Client: The target is a putative GntR family transcriptional regulator from Pseudomonadota: MKTDPRRRSLSERAFDQIKRDIVWCELAPGEEISEAKLSAIYNLGKAPIRHALSKLTQDGYVIAVPRSGHVIAPVTLQSVKEIFDFRLLLEPEIMERACGNVDAQRLRKLNAECTRGYTPGDRASESAFMTANYNFHMEIARCCGNSRMTAALSQTMEEMTRLLHLGFVMRERPKEMRSEHKSLIDALVKNDKALARQITVTHIQTVRALVIEGILNHTNLNGTNIALVRGR

The starting nanobody is: DVQLVESGGGLVQAGGSLRLSCAASGFTSSTSRMYWGRQAPGKGREWVSIIYRSTGFTAYASSVKGRFTISRDNAKNTLYLQMNNLKPEDTALYYCAKTSPGQGPPPQSWGQGTQVTVSS

Predicted structure:
């Protein structure tokens, strides 16, 4: 009775709600926040908010600024470079290790979810696409045989959700991104390690270019990106 | 009792302008990401513009960028869409929507909409 596994503590609920708003940019990159502000937004007491904020800071979603408080982790050209550099290091290795070990039927089902209609600016279809994309990558990672790599990819894909939102809000996905998954599945099934690695590298480089273009050129965030891009 | 009430639609000739309003009640608009969307006859829904909870962050569909401007007046708890250089393809039912804090990306509240008709 006291240990209902479905009930979250107030601090866990606060953490989940705030993290979701950071990932989907309801709390904007670089936005200044405080315990009082978050308590008012989420209608939760200061103690749960304080515990959630401490954990968000530990996990890198929030940055503590001495004597000033906290800010939502900003998006800068350097931070975008760093996450894509990490993807280029990690993901081709995951794909190579997964070669010959994947469930082709399951991957094709997950890819079909990625190709289902996606309407730019429609938040439900964007969310469904990003969920399907996450599940596709994580199914491959499950087959690589290294749980440390799987965990690192999972965290990386969560960070990518925020960047994809910023880069692709109100934009159609490029047609070539849809076909890359099919080619990757085929390479993985055939145990063609070199091709799987090449497709993955090309995909990550394409996504990087599109995300940077979208952030810099598509949204009014360019008018405020001075703080997001230049740093201080 | 969350309510979103749009107004300011009407008939306008191509090249003209309209300003849509969305009066919000039952919540504080500055605590939510707010949206303008539209649906043309016989077409699917299209999101038009977003204003993020924080100041200075807005986004636009490519079809309206440079012509439409989203804004918010926090004192009046009201969202606006200034629409300039209107085209016949902008003809649609325009509605505003909001998310609730911590609930994720699908909007949880919608207005009934206001009709905009652009004649050629």
């Amino acid at each position: 009775m006291k240990t209902d596994p479905r009930r979250r503590s107030l601090s866990e609920r606060a953490f989940d709600q705030i993290k979701r708003d950071i990932v989907w940019c309801e709390l904007a990159p670089g936005e200044e926040i405080s315990e009082a502000k978050l308590s008012a937004i989420y209608n939760l007491g200061k103690a749960p908010i304080r515990h959630a904020l401490s954990k968000l800071t530990q996990d890198g979603y929030v940055i503590a600024v001495p004597r000033s408080g906290h800010v939502i982790a900003p998006v800068t050209l350097q931070s975008v470079k760093e996450i894509f550099d990490f993807r280029l290091l990690l993901e081709p290795e995951i794909m190579e290790r997964a070669c010959g070990n994947v469930d082709a039927q399951r991957l094709r089902k997950l890819n079909a979810e990625c190709t289902r209609g996606y309407t730019p600016g429609d938040r439900a279809s964007e969310s469904a696409f990003m969920t399907a994309n996450y599940n596709f990558h994580m199914e491959i990672a499950r087959c690589c045989g290294n749980s440390r790599m799987t965990a690192a990819l999972s965290q990386t894909m969560e960070e990518m959700t925020r960047l994809l939102h910023l880069g692709f809000v109100m934009r159609e996905r490029p047609k070539e991104m849809r076909s890359e998954h099919k080619s990757l599945i085929d390479a993985l099934v055939k145990n063609d390690k070199a091709l799987a690695r090449q497709i993955t590298v090309t995909h990550i480089q394409t996504v990087r270019a599109l995300v940077i273009e979208g952030i810099l050129n598509h949204t009014n965030l360019n008018g405020t990106n001075i703080a997001l891009v230049r740093g201080r | 009792d969350v309510q979103l009430v749009e107004s300011g639609g009407g008939l306008v000739q191509a090249g003209g302008s309209l300003r849509l309003s969305c009066a919000a009640s039952g919540f504080t608009s500055s605590t939510s990401r707010m949206y303008w969307g539209r649906q043309a006859p016989g077409k699917g829904r299209e999101w038009v513009s977003i204003i993020y909870r924080s100041t200075g962050f807005t986004a636009y569909a490519s079809s309206v960028k440079g012509r439409f401007t989203i804004s918010r007046d926090n004192a009046k708890n009201t969202l606006y869409l200034q629409m300039n250089n209107l085209k016949p393809e902008d003809t649609a039912l325009y509605y505003c929507a909001k998310t609730s804090p911590g609930q994720g990306p699908p909007p949880q509240s919608w207005g009934q909409g206001t009709q905009v008709t652009v004649s050629s």

Consultant: Every structure and outcome here is a computer prediction, with no laboratory measurement behind it.

Client: Numbering each chain sequentially, if p.Ser32Ile/p.Arg33Trp were the only difference from the starting nanobody, would binding remain the same?

Consultant: No, it is predicted to decrease. In CDR1, Ser32 only grazes the target's Glu26, but Arg33 forms a salt bridge with it and hydrogen-bonds to the backbone of target Trp24. Tryptophan cannot pair charges with glutamate, which may matter, but the mutant has no reliable pose and neither replacement can be singled out. The starting design remains the parent, the best so far.

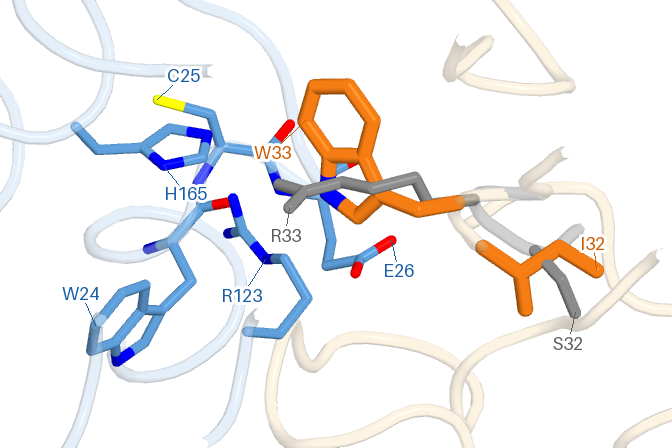
The site of p.Ser32Ile/p.Arg33Trp, laid onto the parent's pose, with old side chains in gray, new ones in orange and target residues, including Trp24 and Glu26, in blue. Each close-up shows one of several predicted models, with close polar atoms joined by dashes; the description keeps to bonds found in a majority of the models.

Client: Which direction does affinity move with p.Gly104Tyr/p.Pro105Gly?

Consultant: Downward, in the prediction. In the parent's CDR3, Gly104 brushes target Arg20, while Pro105 rests against the target's Trp24, Arg123 and Ser127. The mutant cannot be placed with confidence. Adding bulk at one position and removing a rigid ring at the next may disturb the loop's shape.

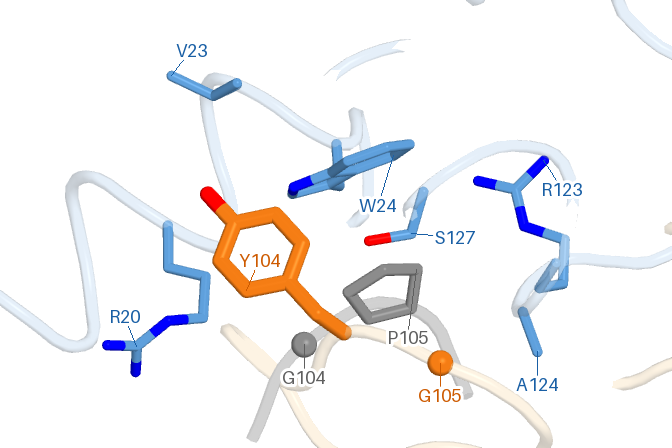
The p.Gly104Tyr/p.Pro105Gly mutant on the parent's pose, with target Arg20, Trp24, Arg123 and Ser127.

Client: What happens to binding when the nanobody carries p.Gly102Tyr?

Consultant: It is expected to deteriorate. The backbone of Gly102 in CDR3 hydrogen-bonds to target Arg20 and Asp21. Glycine allows close approaches and unusual backbone angles that tyrosine may not, although there is no dependable mutant pose to confirm that reading.

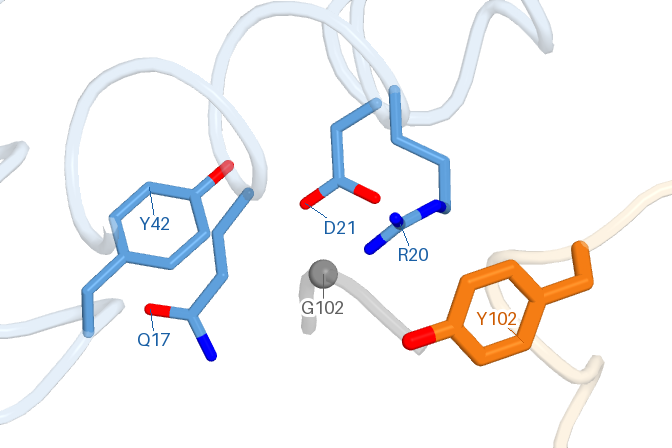
The p.Gly102Tyr mutant on the parent's pose, with target Arg20, Asp21 and Tyr42.

Client: Will p.Arg53Trp/p.Phe57Arg let the binder engage the target more strongly?

Consultant: No, less strongly, as modelled. In CDR2, Arg53 forms a salt bridge with target Glu31, though it also lies near the target's positive Lys37, and Phe57 leans on target Leu221. The replacements remove a charge pair and put a charge where a nonpolar contact was. Either could hurt, and the mutant's placement is too uncertain to say which.

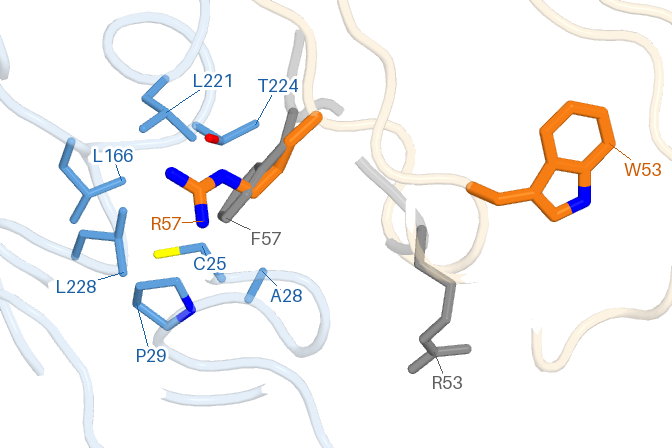
The p.Arg53Trp/p.Phe57Arg mutant on the parent's pose, with target Ala28, Pro29 and Leu221.

Client: If p.Ser54Met/p.Pro105Glu were the only difference from the parent, would binding remain the same?

Consultant: No, computed binding decreases, and no clear pose emerges. Ser54 in CDR2 sits against target Glu31, where methionine might be too bulky. Glutamate at 105 could in principle pair with target Arg123, but it gives up the proline ring that lies against that residue and target Trp24. The two effects cannot be separated.

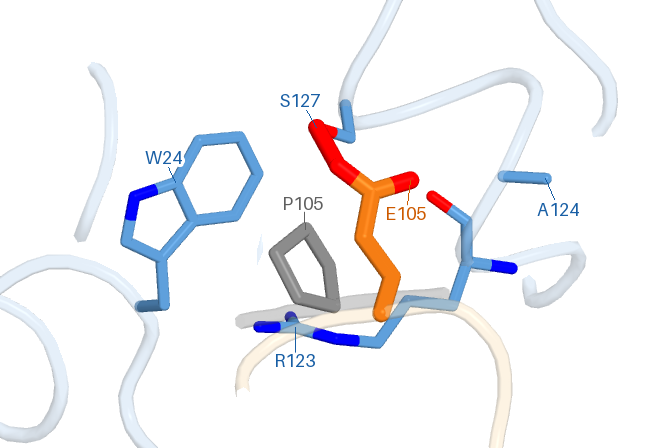
The p.Pro105Glu replacement, with target Trp24, Arg123 and Ser127.

Client: Which way does affinity go with p.Arg33Leu/p.Tyr52Thr?

Consultant: Predicted affinity goes down. Leucine cannot keep Arg33's salt bridge to target Glu26. Tyr52 in CDR2 lies against the target's Cys25 and His165 and hydrogen-bonds to the latter, a reach that threonine probably lacks. The mutant has no trustworthy pose, and either loss might be responsible.

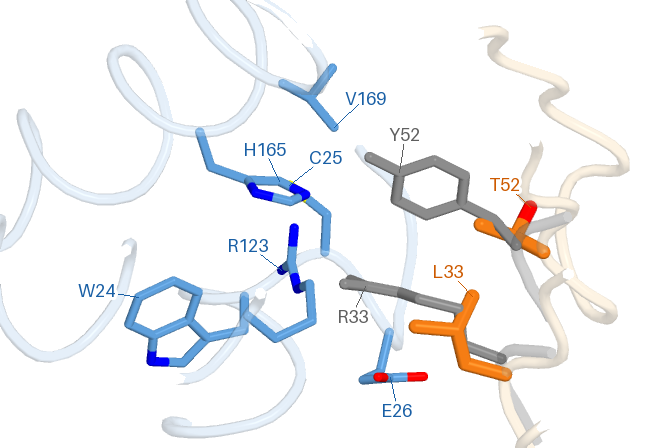
The p.Arg33Leu/p.Tyr52Thr mutant on the parent's pose, with target Cys25, Glu26 and His165.

Client: What happens to binding with p.Tyr52Met?

Consultant: It deteriorates in the prediction, again without a settled pose. This time position 52 changes alone. Methionine is sizeable and hydrophobic, so those properties seem insufficient beside target Cys25 and His165. Tyrosine's flat ring, its hydroxyl or both may be needed.

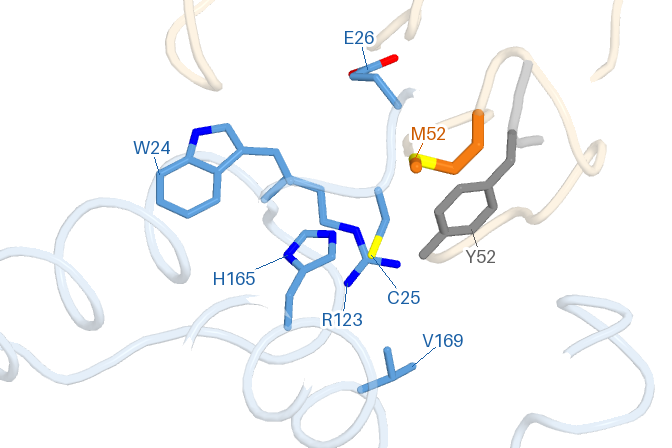
The p.Tyr52Met replacement, with target Cys25, His165 and Val169.

Client: Will p.Arg33Lys/p.Gln103Asn let the binder engage the target more strongly?

Consultant: Yes, far more strongly by prediction, and this mutant becomes the parent. Lys33 keeps the salt bridge to target Glu26 and hydrogen-bonds to target His165 instead of Trp24, while staying near the target's positive Arg123. In CDR3, Gln103 skims target Gln17, Arg20 and Asp21, and Asn103 skims only Arg20.

The pose also shifts. The binder's Ser54 gains a hydrogen bond to target Glu31, and its Pro101 settles against target Asp21 and Glu26, while some packing against the target's Tyr42, Trp24 and Arg123 is lost. The benefit may come from this reseating, but this mutant alone cannot assign it to either replacement.

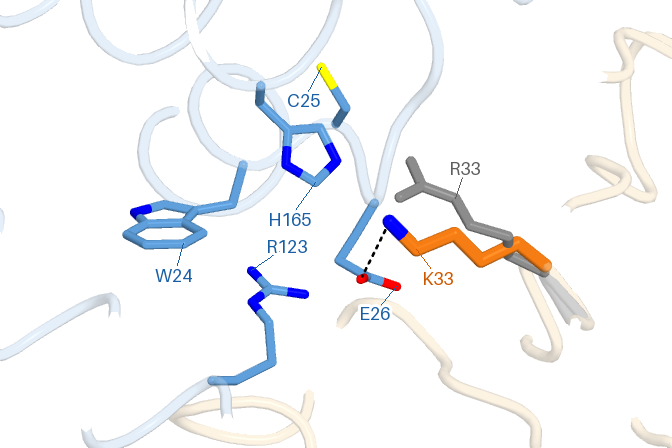
The p.Arg33Lys replacement, with the old binder laid onto the new pose beside target Glu26, Arg123 and His165.

Client: If p.Lys33Arg/p.Ser100Arg were the only difference from this parent, would binding remain the same?

Consultant: No, it is predicted to fall sharply. Arg33 still pairs with target Glu26, but lies near the target's Arg171 as well as Arg123. Ser100 in CDR3 lightly touches that glutamate, whereas Arg100 finds no lasting partner. The pose shifts, parting binder Ser54 from target Glu31 and binder Pro101 from target Asp21. Repulsion and added bulk are both possible causes.

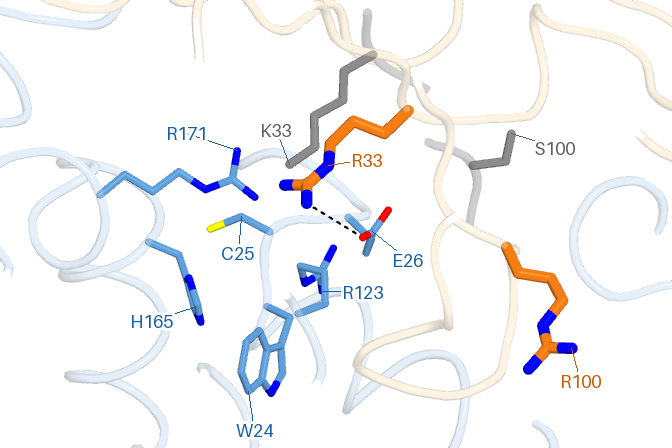
The p.Lys33Arg/p.Ser100Arg replacements, with target Glu26, Arg123 and Arg171.

Client: Which direction does affinity move with p.Phe57Met?

Consultant: Upward, by a large predicted margin. In the current parent, Phe57 lies against target Thr219 and Ile226. Met57 instead nestles against the target's Pro29, Leu221 and Asn222. A flexible, nonpolar chain plausibly fits between these loop residues better than a rigid ring does. Met57 joins Lys33 and Asn103 in the new parent.

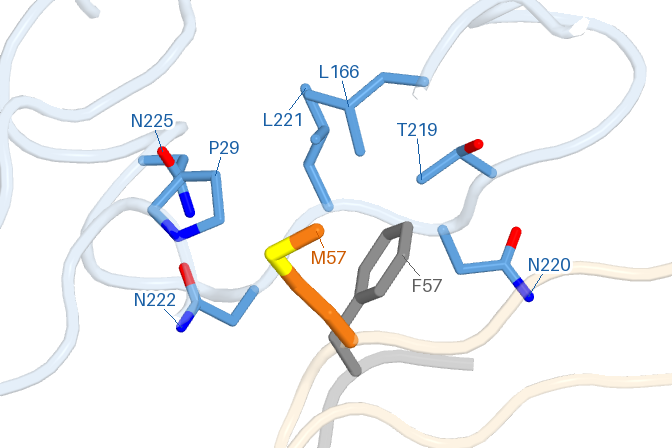
The p.Phe57Met replacement, with target Pro29, Thr219, Leu221 and Asn222.

Client: What happens when the binder carries p.Lys33Arg/p.Arg53Trp?

Consultant: Binding is expected to deteriorate. In this parent, Lys33 pairs with target Glu26 and hydrogen-bonds to the backbone of target Trp24. Arg33 forms salt bridges with the target's Glu26 and Glu126, but approaches its Arg171. Arg53 touches target Leu27 and pairs with target Glu31, while Trp53 holds no consistent contact. The binder's Ser32 gains hydrogen bonds to target Glu26, and its Met57 leaves target Pro29. New polar contacts evidently do not guarantee a better design.

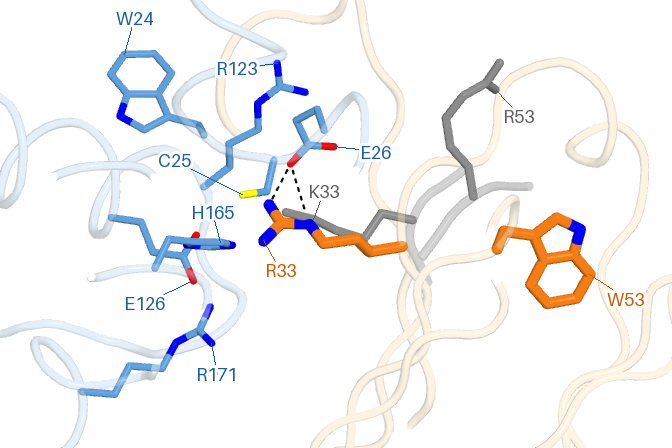
The site of p.Lys33Arg/p.Arg53Trp, with target Trp24, Glu26, Glu126 and Arg171.

Client: Will p.Lys33Arg alone let the binder engage the target more strongly?

Consultant: No, far less strongly, as modelled. Arg33 keeps both the salt bridge to target Glu26 and the hydrogen bond to target Trp24, and even adds packing against them. But the pose shifts: the binder's framework Trp47 loses the target's Phe168 and Arg171, and its Ile50 also loses Phe168. The local contacts do not explain the drop, so lysine's advantage may lie in how the rest of the nanobody sits.

This mutant isolates the preference for lysine over arginine. It also fares worse against the parent than the previous one does, so that loss cannot be pinned on Trp53.

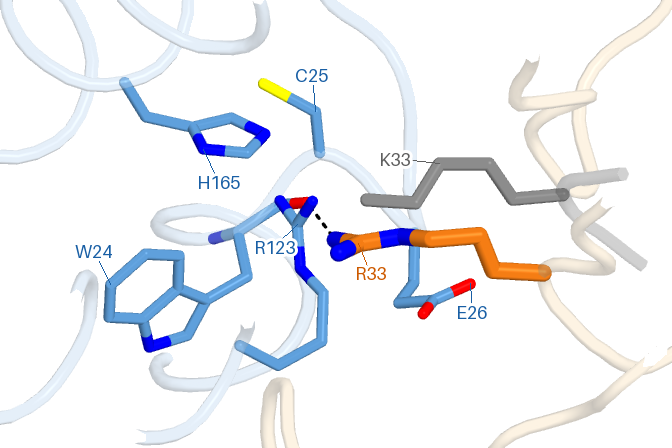
The p.Lys33Arg replacement, with target Trp24, Glu26 and Arg123.

Client: If p.Tyr52Asn were the only difference, would binding remain the same?

Consultant: No, a large decrease is predicted. The parent's Tyr52 rests on target Cys25 and Leu166. With Asn52 the nanobody adopts a different pose, in which that residue hydrogen-bonds to target Asn43 and the backbone of target Ala40. This suggests that the aromatic ring helps hold the parent's orientation.

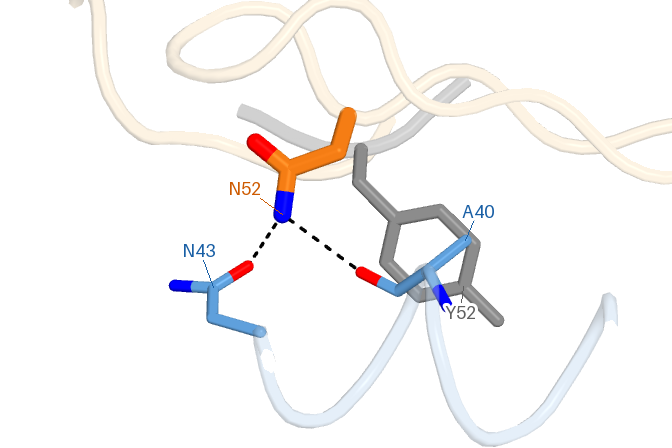
The p.Tyr52Asn replacement, with the old binder laid onto the new pose beside target Ala40 and Asn43.

Client: Where does affinity move with p.Tyr52Arg/p.Gln108Glu?

Consultant: Steeply downward in the prediction, with no convincing pose. Arginine brings a charge to the position facing the target's largely nonpolar Cys25 and Leu166. Gln108 in CDR3 makes only glancing contact with target Arg123. Losing the tyrosine is the likelier cause, given the other mutants at 52, but Glu108 may contribute.

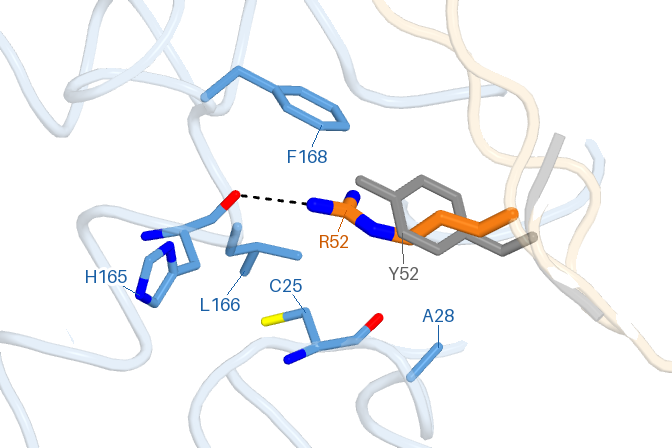
The p.Tyr52Arg replacement, with target Cys25, His165, Leu166 and Phe168.

Client: What happens to binding with p.Ser100Trp/p.Pro101Ile?

Consultant: Computed binding deteriorates greatly. In this parent, Ser100's backbone hydrogen-bonds to target Glu26, and Pro101 fits against the target's Asp21, Glu26, Leu27 and Ile41. Trp100 makes no stable contact, and Ile101 retains only Asp21 and Glu26. The binder's Asn103 also loses its backbone hydrogen bond to target Arg20. A small residue followed by proline may shape CDR3 for this surface, though their separate roles are unresolved.

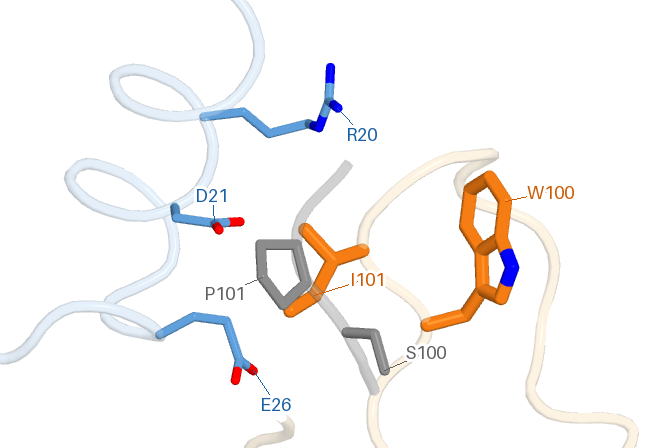
The p.Ser100Trp/p.Pro101Ile replacements, with the old binder laid onto the new pose beside target Arg20, Asp21 and Glu26.

Client: Which design ranks best overall?

Consultant: The one carrying p.Arg33Lys/p.Phe57Met/p.Gln103Asn. It is predicted to bind far better than the start, with moderate confidence in its modelled interface.

Its sequence is: DVQLVESGGGLVQAGGSLRLSCAASGFTSSTSKMYWGRQAPGKGREWVSIIYRSTGMTAYASSVKGRFTISRDNAKNTLYLQMNNLKPEDTALYYCAKTSPGNGPPPQSWGQGTQVTVSS

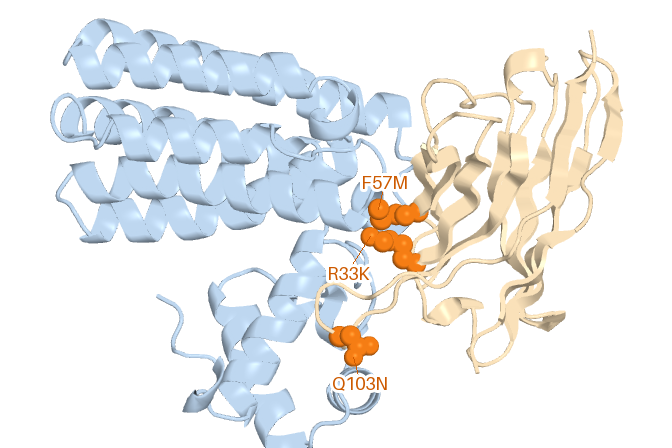
The whole final complex, with the target in pale blue, the binder in pale orange and the side chains of p.Arg33Lys/p.Phe57Met/p.Gln103Asn as orange spheres.

Client: What does this target want from a binder?

Consultant: The predictions most clearly favor lysine at binder position 33, paired with target Glu26; tyrosine at 52, against target Cys25 and Leu166; and flexible, nonpolar methionine at 57, against target Pro29, Leu221 and Asn222. They also favor a compact CDR3 stretch of Ser100, Pro101 and Gly102, whose backbone reaches target Glu26 and Asp21. The binder's Arg53 and Asn103 contact target Glu31 and Arg20 respectively, and its Trp47 and Ile50 cover target Phe168, but their individual worth is untested.

The predictions argue against arginine at 33, even though it preserves the charge, against giving up the tyrosine at 52, and against bulk at 102. Mutants that replace Pro101 or Pro105 also rank lower, though always alongside another replacement, so keeping both prolines is the cautious choice.